# Shaping a minibinder against the UPF0125 protein CO611_07450

The target is CO611_07450, a UPF0125 family protein from Xanthomonadaceae. The site considered here spans part of its strands, the neighboring loops and a helical stretch rich in lysine and arginine.

Target sequence: MKIEMLAVWPERVQSQTLTLADGATVADALAASTLARDFPLAGMAIFGKRVTETTVLHEGDRLELLRALLADPKQSRRKRAEAAQAEKTAKNKDRR

The binder is a 90-residue minibinder with four helices.

Starting sequence: SLSLEEKKEKLMEIAKEYKERLKKAKSQKEREEAFEEFEEELLEVIESLSDEEYDKVLEFLEEEARKRGLSVQENIVQQLSDMVVMELAQ

In silico complex, binder last:
Amino acid sequence: MKIEMLAVWPERVQSQTLTLADGATVADALAASTLARDFPLAGMAIFGKRVTETTVLHEGDRLELLRALLADPKQSRRKRAEAAQAEKTAKNKDRR
Amino acid sequence: SLSLEEKKEKLMEIAKEYKERLKKAKSQKEREEAFEEFEEELLEVIESLSDEEYDKVLEFLEEEARKRGLSVQENIVQQLSDMVVMELAQ
Repeated sequence: MKIEMLAVWPERVQSQTLTLADGATVADALAASTLARDFPLAGMAIFGKRVTETTVLHEGDRLELLRALLADPKQSRRKRAEAAQAEKTAKNKDRR
Repeated sequence: SLSLEEKKEKLMEIAKEYKERLKKAKSQKEREEAFEEFEEELLEVIESLSDEEYDKVLEFLEEEARKRGLSVQENIVQQLSDMVVMELAQ
């Protein structure tokens, strides 16, 4: 079967077509790929749905390699403040 | 100031301009410069969003990504950049 692997960088996409045995997994695709070797892999998806190394591939699948999330400065400040407050509240409950 | 709908439209316009710059880029340096300008323009609009507006914009972009079979991202900048580069790759 044939699948397409996409390495998604912020400003470009690299693609590689892989021919794999029927029933091959995402792990098999990663092992066969040259794109995955140098990619800072943080996750994977097929047609927008997150997958794992044990996911079975099918003919025509488009496997996206995802990098670590870019920090949105505004979101990051808000998220940190919310997380810090939640942690402080949780710690106060634990001290009872 | 701009309505939430006007802010959404501005974000999509910025993304469209980025897509056109990437189409014309002839070097990695030009692609990186295009991304830097794209990010700066997005952040100006994002700074104007309340927490509620930010979440609503992100929900809108997540729906657009699902329609295109793209991964859902946790922030506006990454969601728009992924949408642009994946459209160019198709």

All structures and outcomes here are computed rather than measured, with each effect resting on how a prediction rates the interface. Each design is made from the best one so far, called the working design, and is compared with it.

## The binder's helices and connecting loops

What does V72P do in the binder's loop between helices 3 and 4? It leaves predicted affinity about the same and is not kept. Proline restricts the backbone and can stiffen a loop, but neither this design nor the starting one is placed on the target with confidence, so there are no contacts to compare.

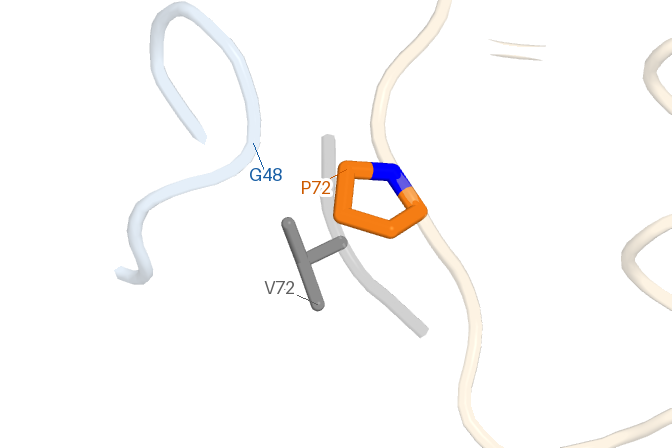
V72P is shown with target Gly48, with the old side chain gray, the new one orange and target residues blue, as in all the close-ups. Here and below, any dashes link polar atoms that lie close in one sampled model; the text counts only contacts that most of the models share.

How does F35I, in binder helix 2, affect the design? The result is a poorer predicted binder, so Phe35 stays. Isoleucine is also hydrophobic, but it is smaller and branches close to the backbone. It may fill the ring's space poorly, although neither version has a reliable placement to confirm this.

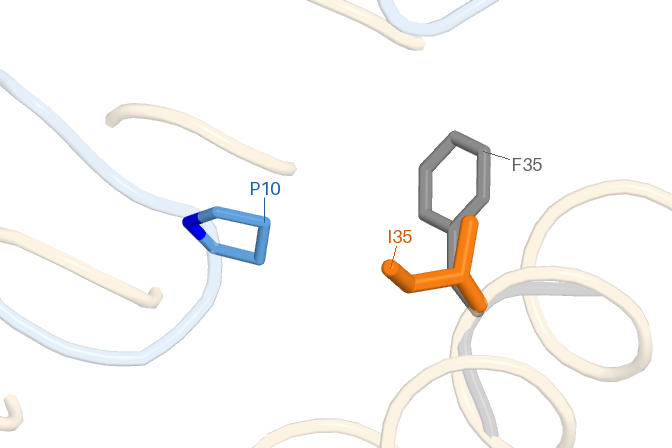
F35I is shown with target Pro10, with the old binder laid onto the new pose.

Does R68K, at the end of binder helix 3, make a difference? Expected affinity is essentially unchanged, and Arg68 is retained. Lysine preserves the positive charge and much of the reach of arginine, and the binding mode remains unresolved.

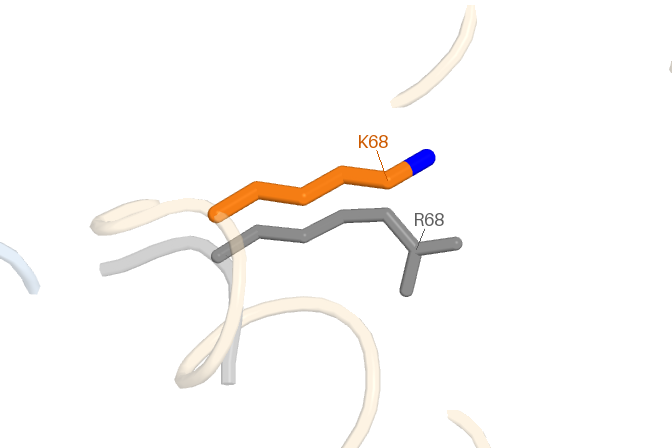
R68K is shown with no target residue close enough to be drawn.

What follows from Q28R, early in binder helix 2? The complex is predicted to be about as stable as before, and the substitution is dropped. A neutral amide becomes a longer, positive side chain, yet the binder's position is uncertain with either.

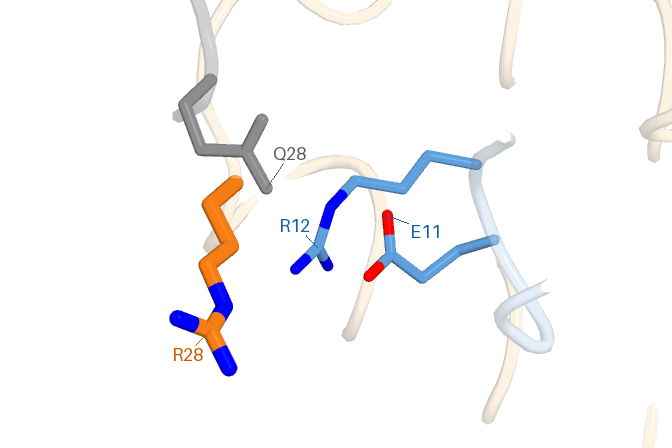
Q28R is shown with target Glu11 and Arg12.

How does the design respond to S81W in helix 4? This substitution is expected to reduce affinity, so the binder keeps Ser81. Tryptophan needs far more room than serine, which makes crowding a possible cause, but there are no dependable contacts to show it.

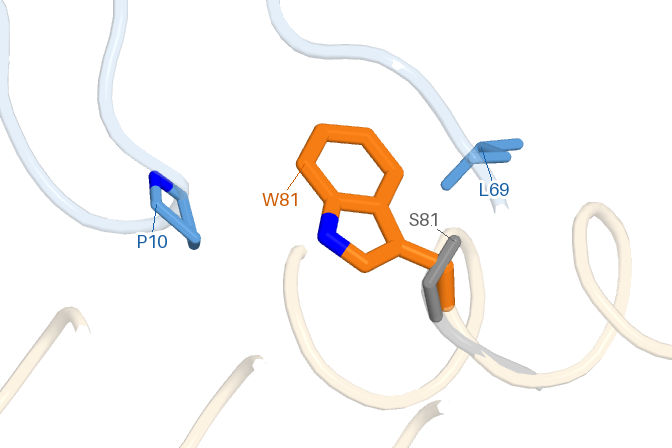
S81W is shown with target Pro10 and Leu69, with the old binder laid onto the new pose.

What about Q78D, a turn earlier in the same helix? The design is neither a better nor a poorer predicted binder, and Gln78 stays. Shortening the side chain and making it negative leaves the binder without a well-defined position on the target.

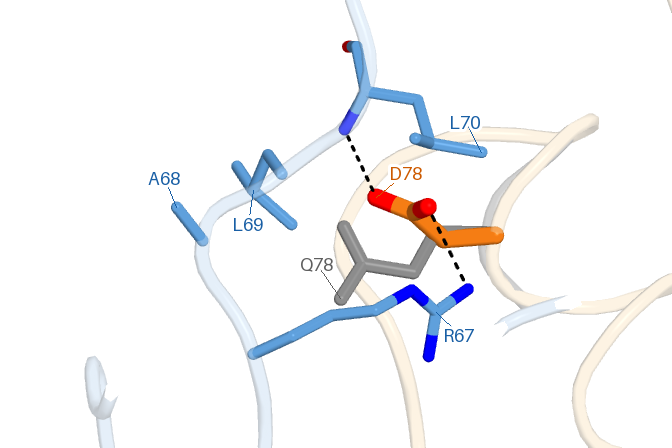
Q78D is shown with target Arg67, Ala68, Leu69 and Leu70.

What is the joint effect of S50D+R68F+V85Y? The combination is predicted to destabilize the complex and is set aside. It adds an acid to the binder's loop before helix 3 and puts aromatic rings in helices 3 and 4. With simultaneous changes and no trustworthy docked structure, the loss cannot be assigned to any one of them.

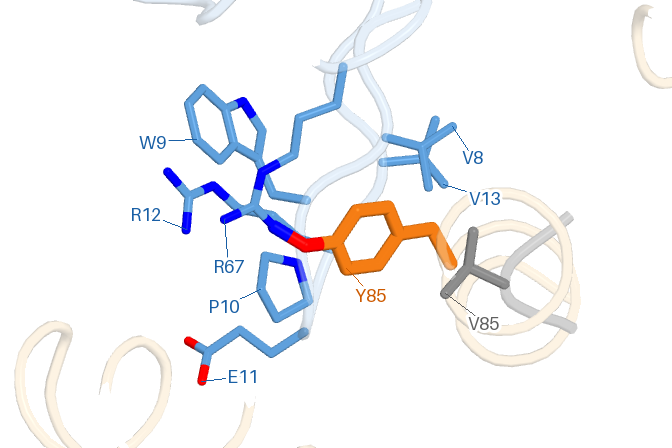
V85Y is shown with target Val8, Trp9, Pro10, Glu11, Arg12, Val13 and Arg67.

How does L22R fare in binder helix 1? This design is expected to be a weaker binder, and the starting sequence remains the working design. Leucine often helps helices pack together, and a charged replacement could disturb that packing. This is an inference from general chemistry, since neither version docks convincingly.

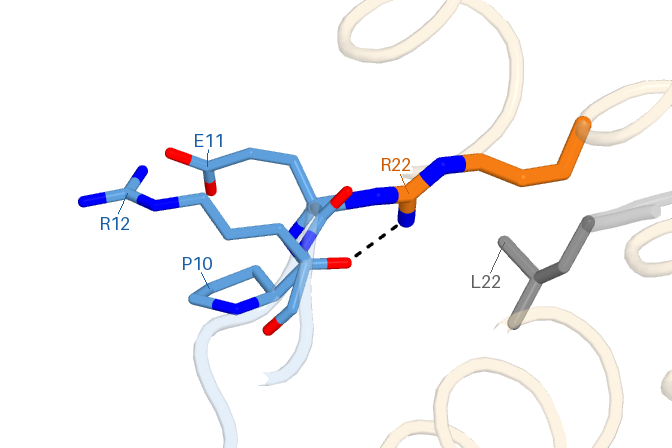
L22R is shown with target Pro10, Glu11 and Arg12.

## Helix 4 and its surroundings

What happens with D82Y in binder helix 4? It is expected to enhance affinity greatly, and this becomes the working design. With Asp82 the binder has no reliable placement, whereas with Tyr82 it settles into a defined one. The tyrosine rests against target Val8, Glu64 and Leu66 and forms a hydrogen bond with Glu64.

This patch of strands sets two hydrophobic side chains beside an acid. Aspartate would offer little nonpolar surface and could repel target Glu64. Tyrosine appears to suit both features, with a ring to cover the valine and leucine and a hydroxyl to meet the carboxylate.

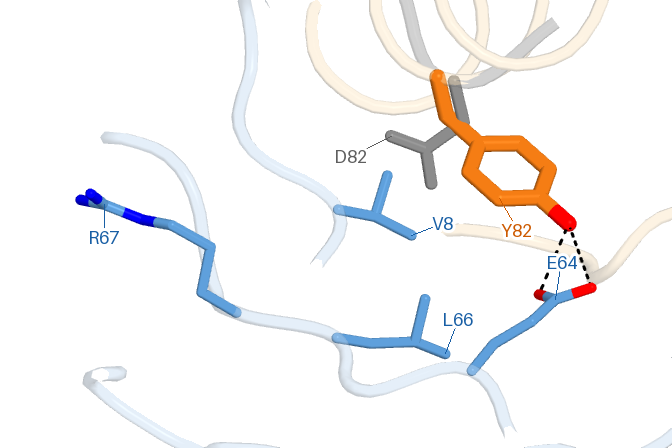
D82Y is shown with target Val8, Glu64, Leu66 and Arg67.

What does Q73F do in the binder's loop leading into helix 4? It gives a far poorer predicted binder and is not kept. Binder Gln73 only grazes target Arg50 and Leu66, yet with phenylalanine the whole placement becomes uncertain. Such light contacts do not explain so large a loss. Perhaps the loop cannot hold a bulky nonpolar ring in its bound shape.

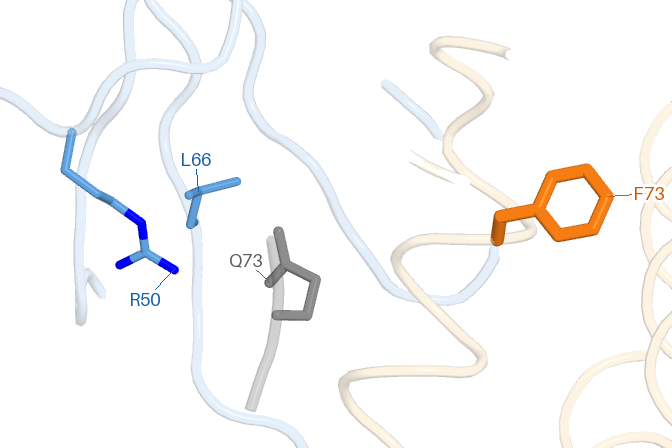
Q73F is shown with target Arg50 and Leu66, with the variant laid onto the earlier design's pose.

How does Q28R+D55E+Q78Y, spread over binder helices 2, 3 and 4, compare with the working design? It is expected to be a much weaker binder, and none of its substitutions is carried forward. Beforehand, binder Gln28 hydrogen bonds to target Glu11 and Arg12 and lies against Arg12. Binder Asp55 forms a salt bridge with target Arg78, and binder Gln78 leans on target Leu69.

Afterward there is no dependable binding mode. An arginine at binder position 28 might be repelled by target Arg12, and a tyrosine at 78 might crowd the target's loop, but this design cannot separate the causes. The earlier neutral result for Q28R is little help, because that binder had no defined interface to lose.

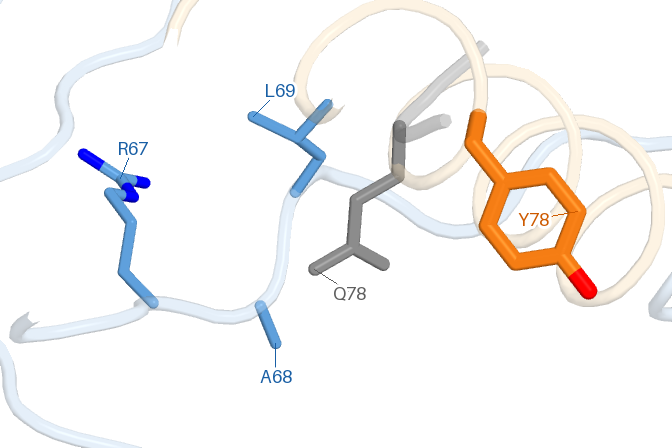
Q78Y is shown with target Arg67, Ala68 and Leu69, with the variant laid onto the earlier design's pose.

What comes of M86E, a turn beyond Tyr82 in binder helix 4? It is predicted to destabilize the complex severely, so Met86 stays. The methionine nestles against target Leu6, Val8 and Glu64, while the glutamate design cannot be placed with confidence. A carboxylate here would probably have to shed water against hydrophobic residues while sitting beside another acid.

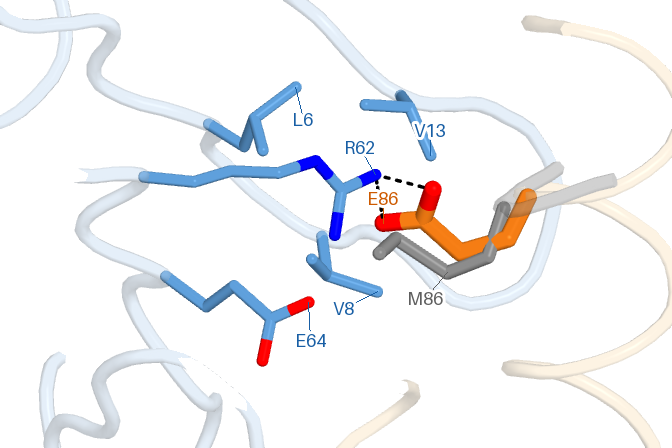
M86E is shown with target Leu6, Val8, Val13, Arg62 and Glu64.

## Helices 3 and 4 and the loop between them

What does V72P do in a binder that carries Tyr82? It yields a better predicted binder and joins the working design. The backbone of binder Val72 hydrogen bonds to target Arg50, whereas Pro72 merely brushes target Gly48. Next door, binder Ser71 gives up a hydrogen bond to target Glu64 and settles against Gly48. Farther away, binder Tyr54 gains contact with target Gln75.

Because the gain comes despite lost hydrogen bonds, proline may act by holding the loop in a favorable shape. That would also fit its lack of effect in the starting design, where there was no settled interface to support.

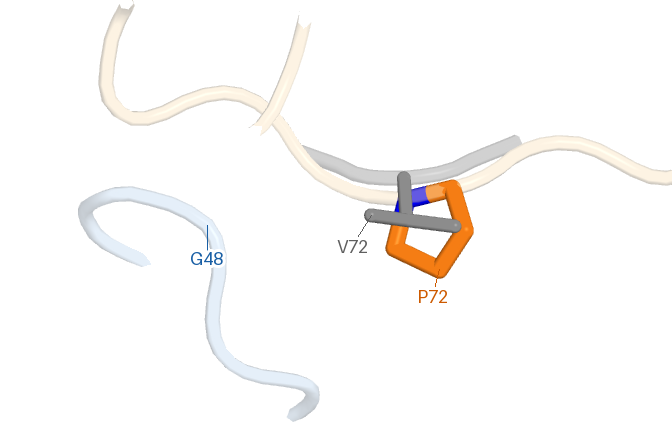
V72P is shown with target Gly48.

What is the effect of D55E alone, in binder helix 3? Predicted affinity hardly moves, and Asp55 is retained. The aspartate hydrogen bonds to target Ser76 and forms a salt bridge with target Arg78, while the longer glutamate finds no lasting partner. The contact between binder Tyr54 and target Gln75 also disappears.

These contacts seem to contribute little, perhaps because water competes for the polar groups. The result also suggests that Q28R, Q78Y or both caused the loss in Q28R+D55E+Q78Y, though the working design has since gained Pro72.

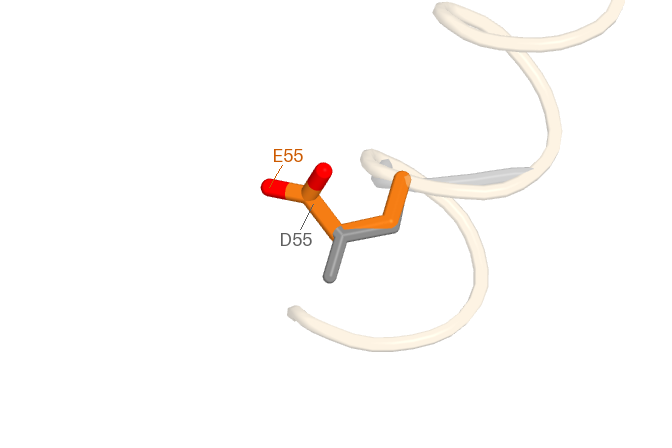
D55E is shown with the old binder laid onto the new pose and no target residue close enough to be drawn.

How does M86E behave with Pro72 in place? It is again expected to reduce affinity sharply and is discarded. Binder Met86 lies against target Leu6, Val8 and Glu64. Glu86 instead forms a salt bridge with target Arg62 and brings its negative charge near Glu64. Elsewhere, binder Tyr54 loses contact with target Gln75, and binder Arg31 no longer sits near the like charge of target Arg12.

The new salt bridge apparently cannot repay the lost hydrophobic packing and the repulsion between acids. A large loss in both backgrounds supports reading this as a site for a nonpolar side chain.

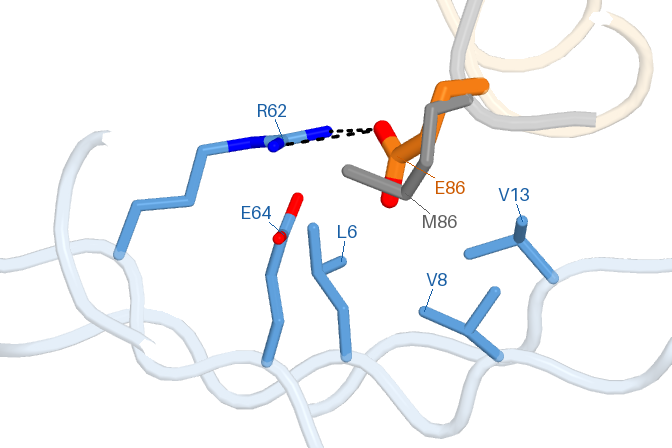
M86E is shown with target Leu6, Val8, Val13, Arg62 and Glu64.

## The edges and center of the interface

What does E32H do in binder helix 2? The design is expected to be a weaker binder, so Glu32 stays. That glutamate sits near the like charge of target Glu11, and histidine makes only glancing contact with the same residue. Meanwhile, binder Gln28 loses its hydrogen bond to target Arg12.

The lost bond may outweigh any relief from repulsion, and histidine also favors a helix less than glutamate does. An apparently awkward pair of charges has to be judged together with its neighbors.

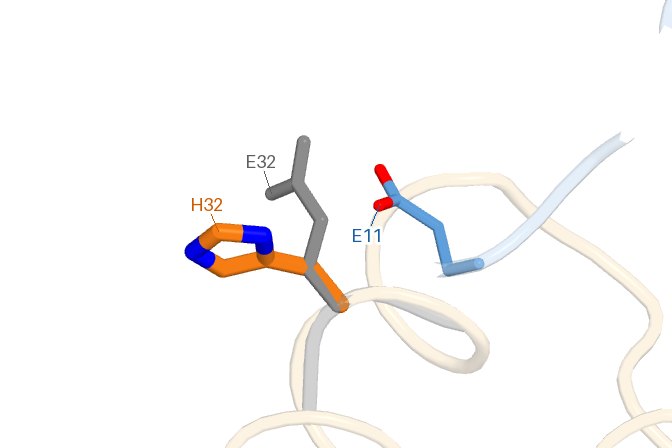
E32H is shown with target Glu11, with the old binder laid onto the new pose.

What results from D51E+L58R+S71V, in binder helix 3 and the following loop? The combination is predicted to stabilize the complex, and all three substitutions enter the working design. Binder Asp51 pairs with target Arg77, whereas Glu51 pairs with target Arg78, and binder Glu47 takes up a salt bridge with Arg77. Binder Leu58 lies against target Lys79, but Arg58 has no persistent target contact. Binder Tyr54 also parts from target Gln75.

In the loop, binder Ser71 rests only on target Gly48, while Val71 covers Gly48, Lys49 and Arg50. Valine's nonpolar surface can fit against backbone and the carbon stems of basic side chains. Both this broader packing and the rearranged salt bridges could help, but no design isolates their shares.

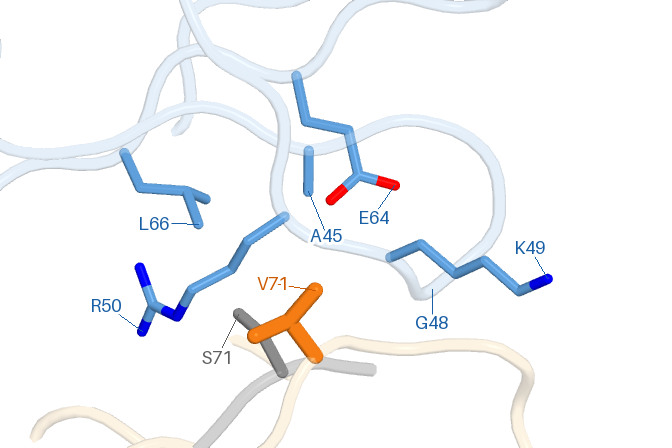
S71V is shown with target Ala45, Gly48, Lys49, Arg50, Glu64 and Leu66.

How does Y82M, in binder helix 4, compare? It makes a poorer predicted binder, and Tyr82 is kept. Tyrosine sits firmly against target Val8 and Leu66 and hydrogen bonds to target Glu64. Methionine only skims the hydrophobic pair and loses the bond, which suggests that hydrophobic character alone is not enough here.

Distant contacts shift too. Binder Ile46 gains contact with target Pro73, and binder Glu47 moves its salt bridge from target Arg77 to Arg80. Hydrogen bonds are lost between the backbone of binder Leu49 and target Lys74, and between binder Tyr54 and target Asp72. Tyr82 may therefore help to seat the whole binder.

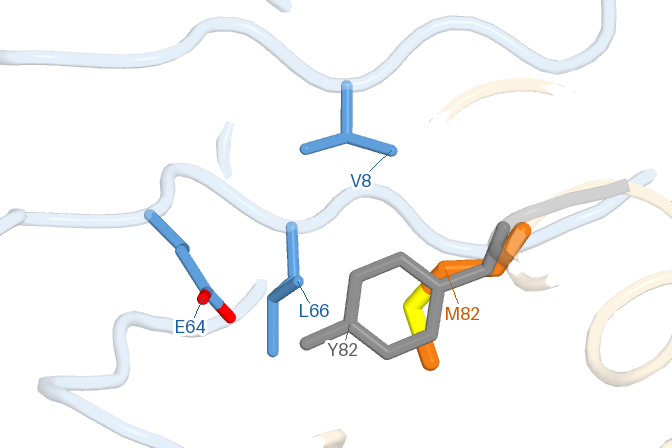
Y82M is shown with target Val8, Glu64 and Leu66.

## The assembled interface

The best design overall carries D51E+L58R+S71V+V72P+D82Y. It is expected to be a far stronger binder than the starting design, and its interface is predicted with confidence.

Final sequence: SLSLEEKKEKLMEIAKEYKERLKKAKSQKEREEAFEEFEEELLEVIESLSEEEYDKVREFLEEEARKRGLVPQENIVQQLSYMVVMELAQ

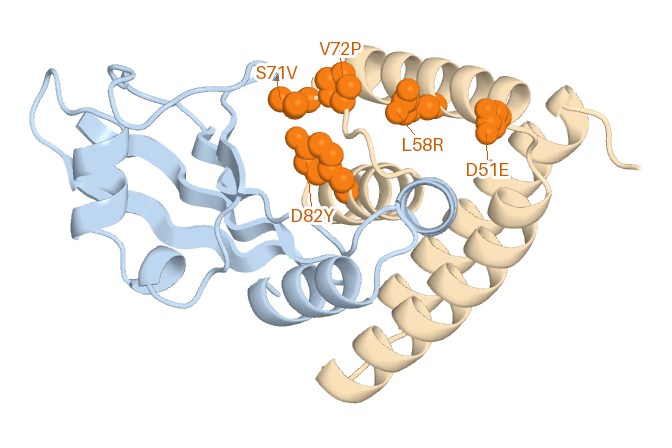
The whole final complex is shown with the target pale blue, the binder pale orange and the side chains that differ from the start as orange spheres.

## What this target wants from a binder

Above all, the predictions favor a helix that covers the target's strands at Leu6, Val8, Glu64 and Leu66. Tyrosine is the best residue tried at binder position 82, where it combines packing with a hydrogen bond. At position 86, nonpolar methionine is strongly preferred to glutamate. Binder Val85 and Ala89 extend this surface to target Val13.

Around target Pro10, Glu11 and Arg12, the predictions favor keeping a mix of packing and polar groups. Binder Phe35 and the small Ser81 meet Pro10, binder Leu22 lies against Glu11, and binder Gln28 hydrogen bonds to Glu11 and Arg12. These contacts offer a possible explanation for the losses with F35I, S81W and L22R.

In the binder's loop, the favored arrangement is proline at 72 and glutamine at 73, with Val71 supported only as part of a combination. Toward the target's basic helix, binder Glu47 and Glu51 pair with Arg77 and Arg78, and binder Tyr54 contacts Asp72 and Lys74, although an individual salt bridge in this region can be dispensable.

The predictions argue against acids at binder positions 82 and 86, large rings at 73 and 81, arginine at 22, isoleucine at 35 and histidine at 32. They favor preserving close packing on the target's strands, even where giving it up would gain a salt bridge.